Target: LpdD-like chaperone-like domain-containing protein from a Thorarchaeota archaeon

Target sequence: MKLEREYRSRKITLEARWIGDDFATTIYGGDAAHIGGVSIATVSESKHRGVPTVSVSTVSVPGHKEFVLSAPLAERICRRTHCTVTLMLGVHFDDATSGDIDAVSSLLEDLVSEMLSKMPTKNG

Starting minibinder: ENDLIENMKKIVKGFEEEYKKKAYKFLDELAKRGFDDDDDLDKAQREFTKFIFKHLPDFDHIF

A model of the two together, with the target as the first chain:
Amino acid sequence: MKLEREYRSRKITLEARWIGDDFATTIYGGDAAHIGGVSIATVSESKHRGVPTVSVSTVSVPGHKEFVLSAPLAERICRRTHCTVTLMLGVHFDDATSGDIDAVSSLLEDLVSEMLSKMPTKNG
Amino acid sequence: ENDLIENMKKIVKGFEEEYKKKAYKFLDELAKRGFDDDDDLDKAQREFTKFIFKHLPDFDHIF
Repeated sequence: MKLEREYRSRKITLEARWIGDDFATTIYGGDAAHIGGVSIATVSESKHRGVPTVSVSTVSVPGHKEFVLSAPLAERICRRTHCTVTLMLGVHFDDATSGDIDAVSSLLEDLVSEMLSKMPTKNG
Repeated sequence: ENDLIENMKKIVKGFEEEYKKKAYKFLDELAKRGFDDDDDLDKAQREFTKFIFKHLPDFDHIF
């Protein structure tokens, strides 16, 4: 699966694929696409009641802060799909303003939402 | 239960010490809200990231 958005005349790309039963997603783009962070999320048994829980682990490239978004987005994908998922996030815009950060963050949310809408769900 | 809040606390654990107290305080307040469905959880995630970008200077250049 490949989804795209445009912001400030630059492309932001989501690519996703099945790795067996697991789901690998990468989001990258802007003025300089890169690897900022990678989060992995998986369903596990609750420590207390055997209710499924989502566990997230994240590794960041030093100095990059995309983990603030890759971790909660990986949790969301895992929670809504019940798949083990990875999410790599690496988006950069030169001279980004607070308005740019808000807009790009909303755009990443929209990319993930569109991806989830195209994934099979049971009655849901 | 608030698995989402626990995962957000893991994110805060990776912050520099000077930002942890303010971020944990925000999460304690967020946890007082009830979360009924996945849309509530997603909204809480958006509020958390918006709080970080607005109130924690180290994150104003995330992109």

All structures and effects reported here come from computational prediction, not from measurement.

## Design 1: Asp3Pro+Thr49Val

Asp3, in the binder's first helix, rested on target Thr53, while Thr49, in its third, lay against target Val68 and Leu69. The double variant was predicted to be far tighter than the start and became the reference. Pro3 kept Thr53, and Val49 touched only Leu69. Proline can suit a helix's first turn, and valine removes a hydroxyl from a hydrophobic patch, but neither substitution was tested alone.

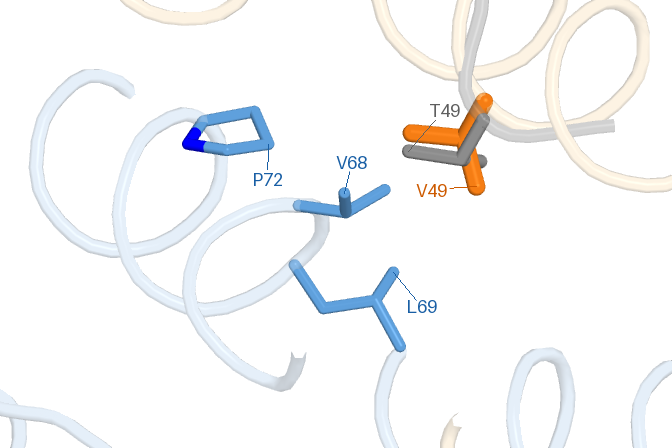
Thr49Val, with the old side chain in gray, the new one in orange, and target Val68, Leu69 and Pro72 in blue. Throughout, dashed lines are the polar contacts of just the one model drawn; some don't hold up in repeat predictions, and the text doesn't count them.

## Design 2: Leu41Glu

Leu41, in the binder's third helix, leaned on target Arg79. The variant was predicted to bind much less tightly than the reference and was dropped. Glu41 formed a salt bridge with Arg79, but binder Gln45 lost its hydrogen bond to target Arg76. Nonpolar contact with the arginine may matter more here than another charge beside the binder's aspartates.

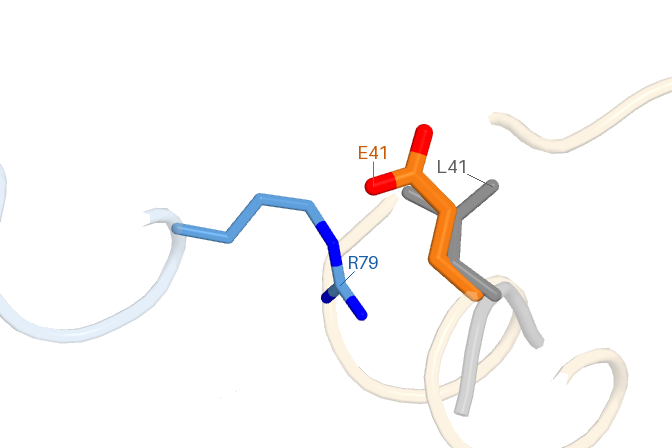
Leu41Glu beside target Arg79.

## Design 3: Phe53Leu

The binder's third-helix Phe53 covered target Val68, Leu69 and Ile101. With leucine, predicted binding held steady, and the reference stayed. Leu53 reached only Ile101, while binder Phe63 picked up target Ser105. A smaller hydrophobic residue apparently sufficed.

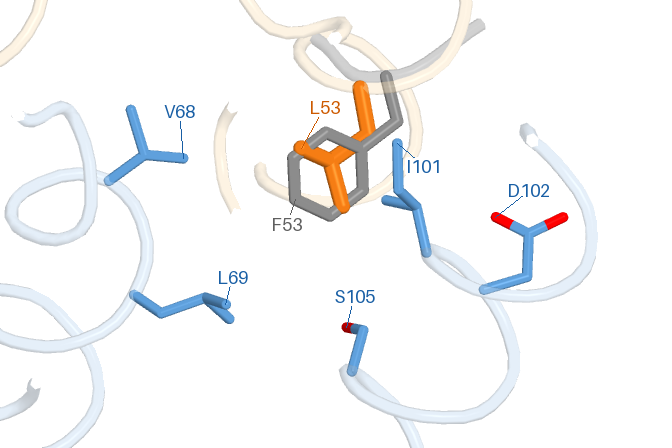
Phe53Leu with target Val68, Leu69, Ile101, Asp102 and Ser105.

## Design 4: Asp39Asn

Asp39, early in the binder's third helix, formed a salt bridge with target Arg80. Predicted affinity was on par with the reference, so aspartate remained. Asn39 hydrogen-bonded to the same arginine, suggesting that this charge was dispensable.

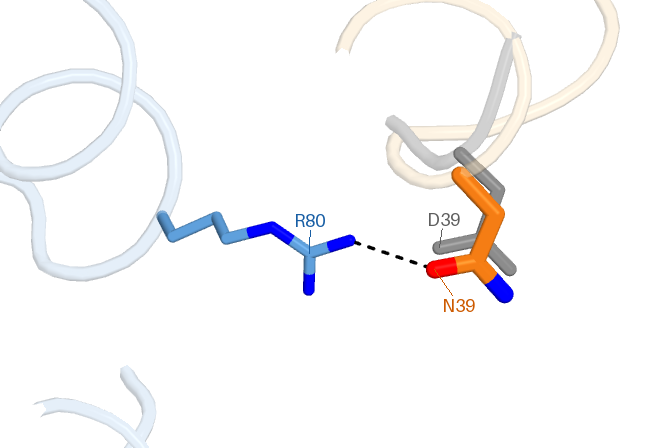
Asp39Asn beside target Arg80.

## Design 5: Val49Met

Binder Val49 sat against target Leu69. The methionine variant was expected to bind far less tightly and was discarded. Met49 extended to target Pro72, but elsewhere binder Ile11 lost target Val68, and binder Asp58 lost its salt bridge to target Lys65. The longer side chain probably disturbed the fit against the target helix.

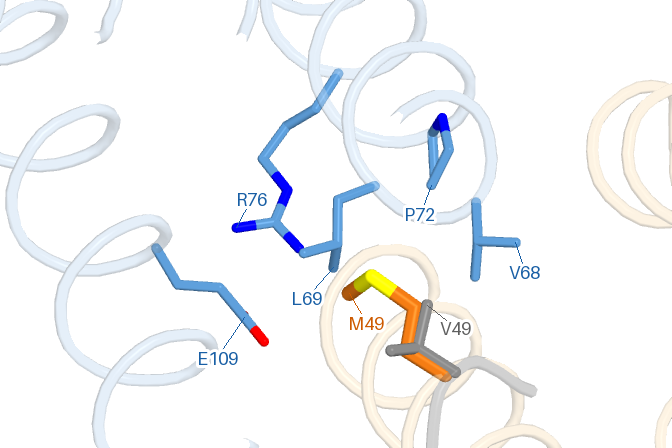
Val49Met with target Val68, Leu69, Pro72, Arg76 and Glu109.

## Design 6: Leu4Val

Leu4, in the binder's first helix, contacted target Glu75. For Leu4Val, predicted binding was higher, and this design became the reference. Val4 only grazed target Glu75 and Arg79, so added contact did not explain the gain. A compact side chain may simply fit more easily here.

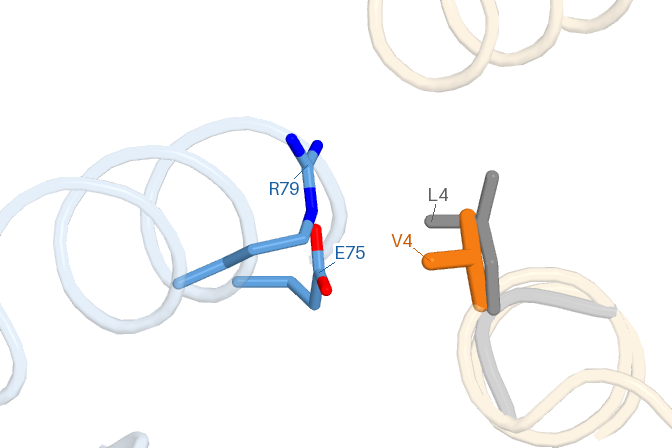
Leu4Val near target Glu75 and Arg79.

## Design 7: Lys20Arg

Lys20, in the binder's second helix, had no lasting contact with the target. The variant was modelled as level with the reference and was not kept. Arg20 also stayed clear, as might be expected of a conservative exchange outside the interface.

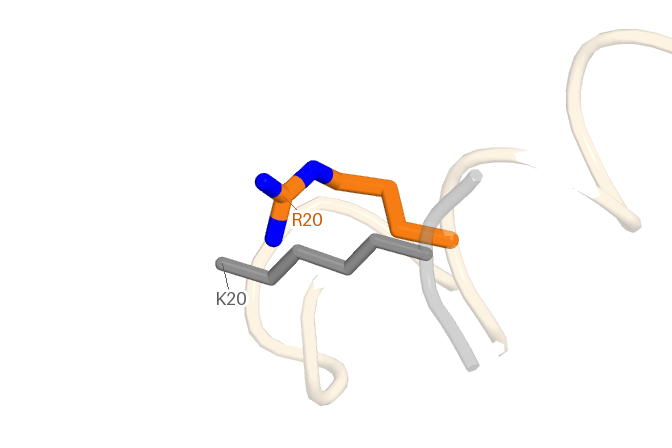
Lys20Arg, with no target residue near enough to draw.

## Design 8: Gly14Met

Gly14, at the end of the binder's first helix, only brushed target Phe67. The variant was predicted to bind more tightly and replaced the reference. Met14 lay across target Thr58 and Phe67, and binder Lys10 gained a hydrogen bond to target Ser55. Methionine likely filled space that glycine had left empty between the target's strand and helix.

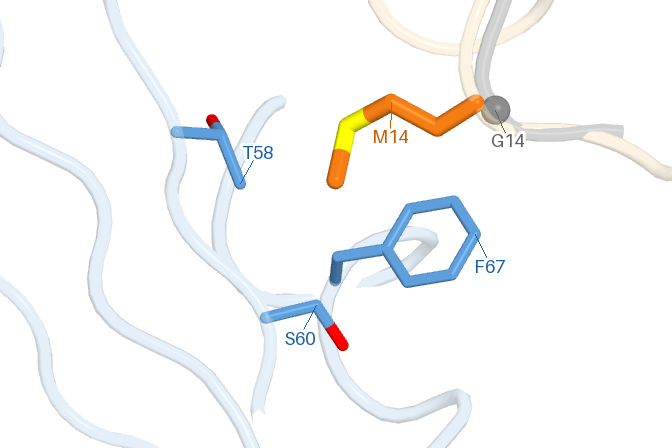
Gly14Met with target Thr58, Ser60 and Phe67.

## Design 9: Asn7His+Ile52Val

The binder's first-helix Asn7 rested on target Val56 and hydrogen-bonded to the backbone of Val54 and Val56. Its third-helix Ile52 touched target Val68. For the pair, predicted binding was far lower, and both were dropped. The complex could not be modelled reliably, leaving the new contacts unknown. Disrupted backbone bonding or reduced hydrophobic contact could have contributed, but the substitutions could not be separated.

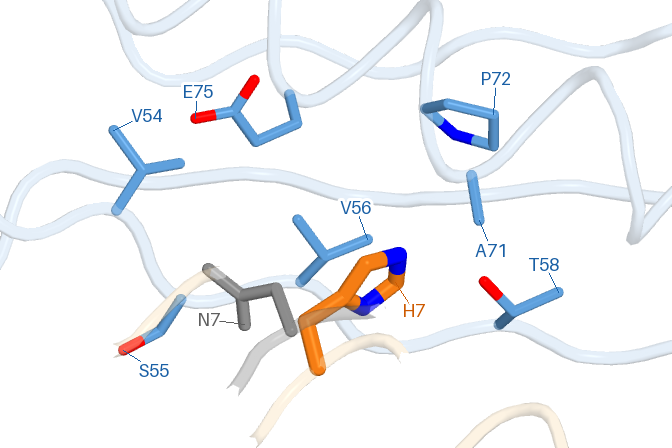
Asn7His with target Val54, Ser55, Val56, Thr58, Ala71, Pro72 and Glu75.

## Design 10: Glu1Asp+Ile11Thr

The binder's terminal Glu1 made no consistent target contact, while Ile11, in the first helix, nestled against target Phe67 and Val68. The variant was predicted to be looser than the reference and was set aside. Asp1 remained free, Thr11 kept only Phe67, and binder Phe15 also lost Val68. A smaller, polar residue on this hydrophobic patch was the likelier cause, though it was not tested alone.

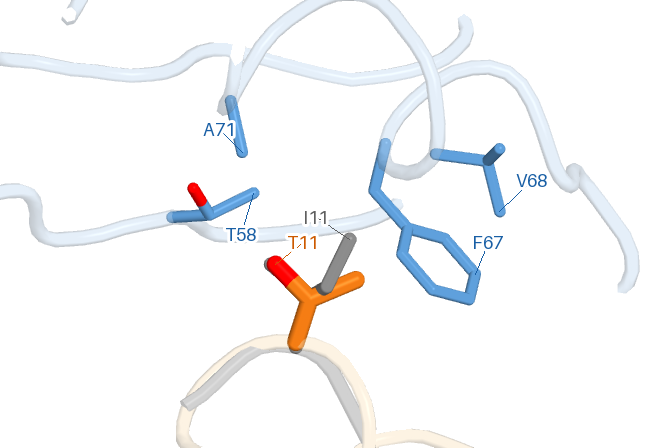
Ile11Thr with target Thr58, Phe67, Val68 and Ala71.

## Design 11: Asp39Gly

Binder Asp39 still paired with target Arg80. The glycine variant was predicted to bind about as tightly as the reference, which was retained. Gly39 offered no stable contact, but neighboring Asp38 formed a salt bridge with Arg80 and may have compensated.

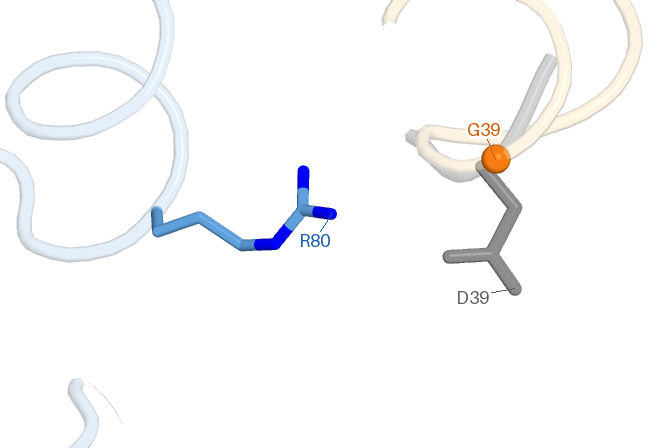
Asp39Gly near target Arg80.

## Design 12: Phe63Tyr

The binder's C-terminal Phe63 sat among target Leu69, Val91, Ile101, Val104 and Leu108. With tyrosine, computed binding fell sharply, so phenylalanine stayed. Tyr63 kept those neighbors and hydrogen-bonded to target Ser105, but binder Asn7, Lys10 and Ile11 each lost a contact. The new bond probably could not repay the cost of fitting a hydroxyl into a hydrophobic pocket.

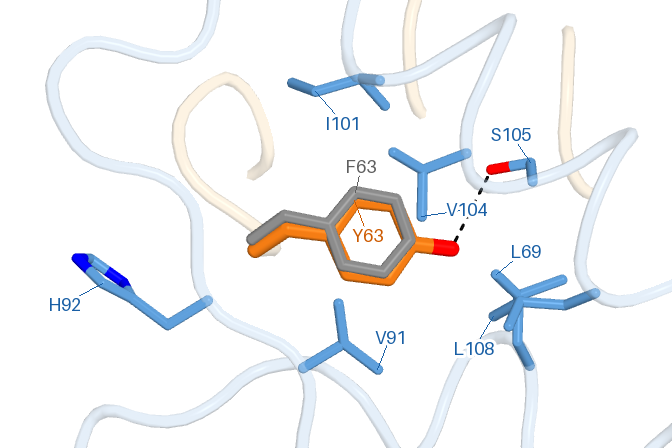
Phe63Tyr with target Leu69, Val91, His92, Ile101, Val104, Ser105 and Leu108.

## Design 13: Val4Gln

Binder Val4 lay just within reach of target Glu75 and Arg79. The variant was predicted to be looser and was not adopted. Gln4 touched target His48, while the hydrogen bonds from binder Lys10 to target Ser55 and from binder Gln45 to target Arg76 disappeared. Since valine had also outperformed leucine, longer side chains may unsettle this end of the helix.

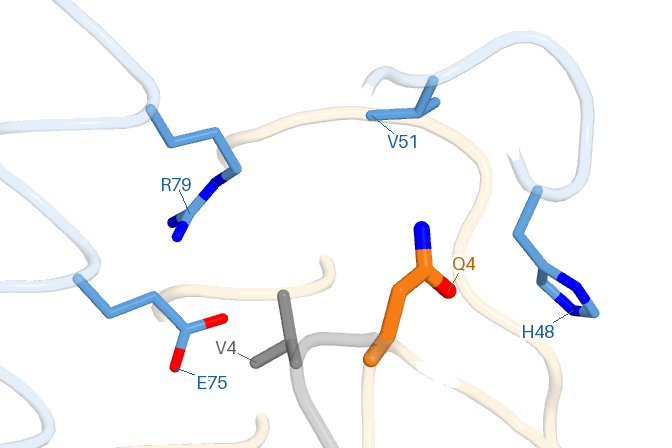
Val4Gln with target His48, Val51, Glu75 and Arg79.

## Design 14: Leu41Met

Binder Leu41 still rested against target Arg79. The methionine variant was expected to bind less tightly, and leucine was kept. Met41 preserved the contact, so the contacts offered no clear explanation. With glutamate also disfavored, leucine's branched shape may matter alongside its hydrophobicity.

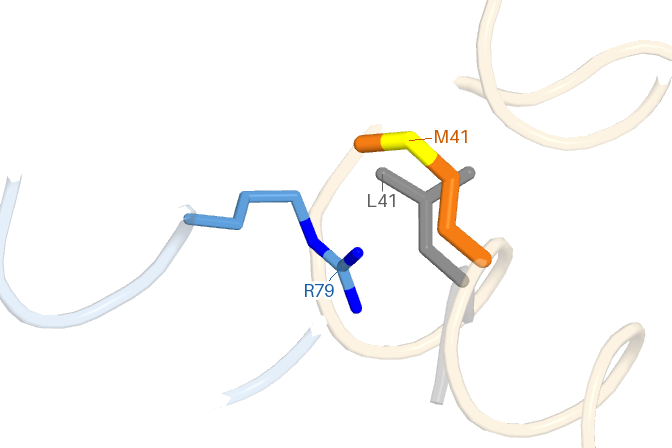
Leu41Met beside target Arg79.

## Design 15: Asn7Arg

Binder Asn7 hydrogen-bonded to the target strand's backbone at Val54 and Val56. For Asn7Arg, predicted binding was much lower, and the reference stood. Arg7 left the strand for a salt bridge with target Glu75, and binder Lys10 lost its bond to target Ser55. Asparagine's short amide, which both donates and accepts hydrogen bonds, likely anchored the helix in a way arginine could not.

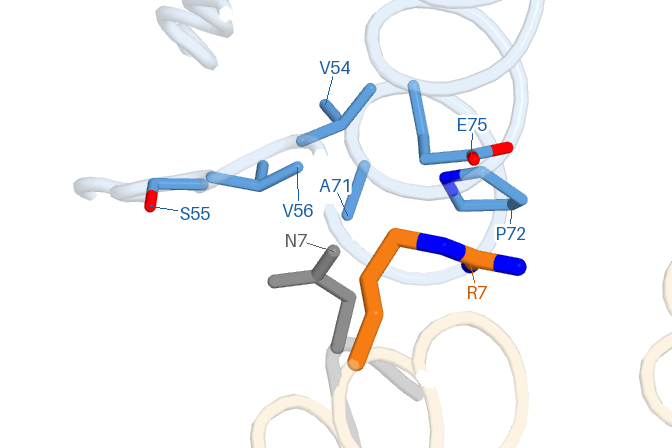
Asn7Arg with target Val54, Ser55, Val56, Ala71, Pro72 and Glu75.

## Design 16: Asp58Glu

Asp58, in the binder's C-terminal loop, made a salt bridge with target Lys65. The variant was predicted to be tighter and became the reference. Glu58 kept the bridge and also lay along the lysine. Its extra methylene probably allowed closer contact without sacrificing the charge pair.

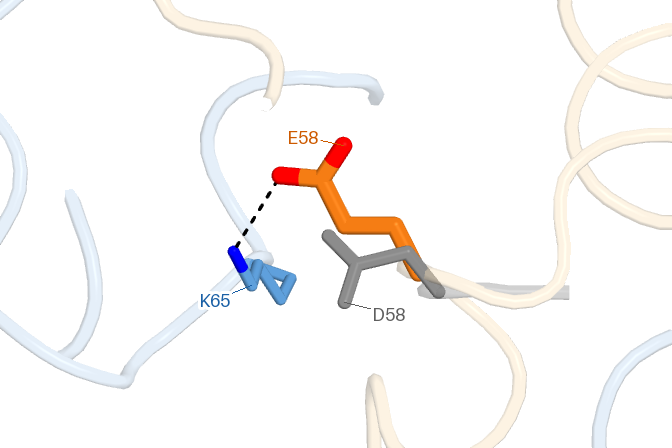
Asp58Glu beside target Lys65.

## Design 17: Arg46Trp

Arg46, in the binder's third helix, formed a salt bridge with target Glu109 but sat near the likewise positive target Arg76. The variant was predicted to bind about as tightly as the reference and was not carried forward. Trp46 spread over target Leu69, Leu73, Ser105 and Glu109, hydrogen-bonding to the last. Broader contact and relief from repulsion may have balanced the lost salt bridge.

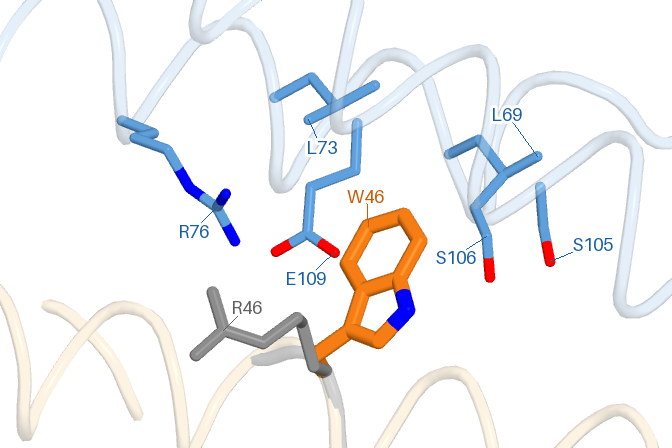
Arg46Trp with target Leu69, Leu73, Arg76, Ser105, Ser106 and Glu109.

## The final design and the target's preferences

Design 16 was the best overall, carrying Asp3Pro+Leu4Val+Gly14Met+Thr49Val+Asp58Glu. Its interface was modelled with confidence, and it was predicted to bind far more tightly than the start.

Final sequence: ENPVIENMKKIVKMFEEEYKKKAYKFLDELAKRGFDDDDDLDKAQREFVKFIFKHLPEFDHIF

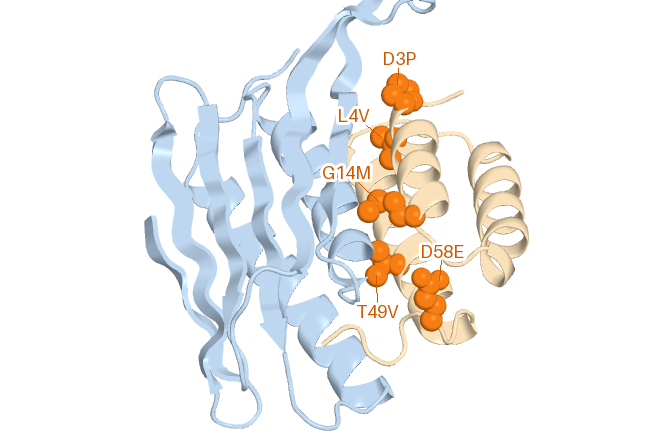
The final complex, with the target in pale blue, the binder in pale orange and side chains that differ from the start as orange spheres.

The predictions favored well-fitted hydrophobic cover over target Phe67, Val68 and Leu69. On the binder, that meant methionine rather than glycine at position 14, valine rather than methionine at 49, and probably isoleucine at 11, with phenylalanine at 63 filling the adjoining pocket. Phe15, Ile52, Phe59 and Ile62 completed this surface but were never varied alone. Proline at 3 and compact valine at 4 accompanied predicted gains, although proline's own share was unknown.

Among polar contacts, the predictions favored binder Asn7 against the backbone of the target strand and Glu58 against target Lys65. Binder Asp38 and Asp42, both untested, faced the cluster of target Arg76, Arg79 and Arg80, where leucine was the preferred residue at binder position 41. Binder positions 20, 39, 46 and 53 tolerated the alternatives tried.

The predictions argued against longer side chains at binder positions 4 and 49, and against trading a good fit for a new polar bond. Arg7, Glu41 and Tyr63 each gave the binder a salt bridge or hydrogen bond, yet each was predicted to weaken binding greatly.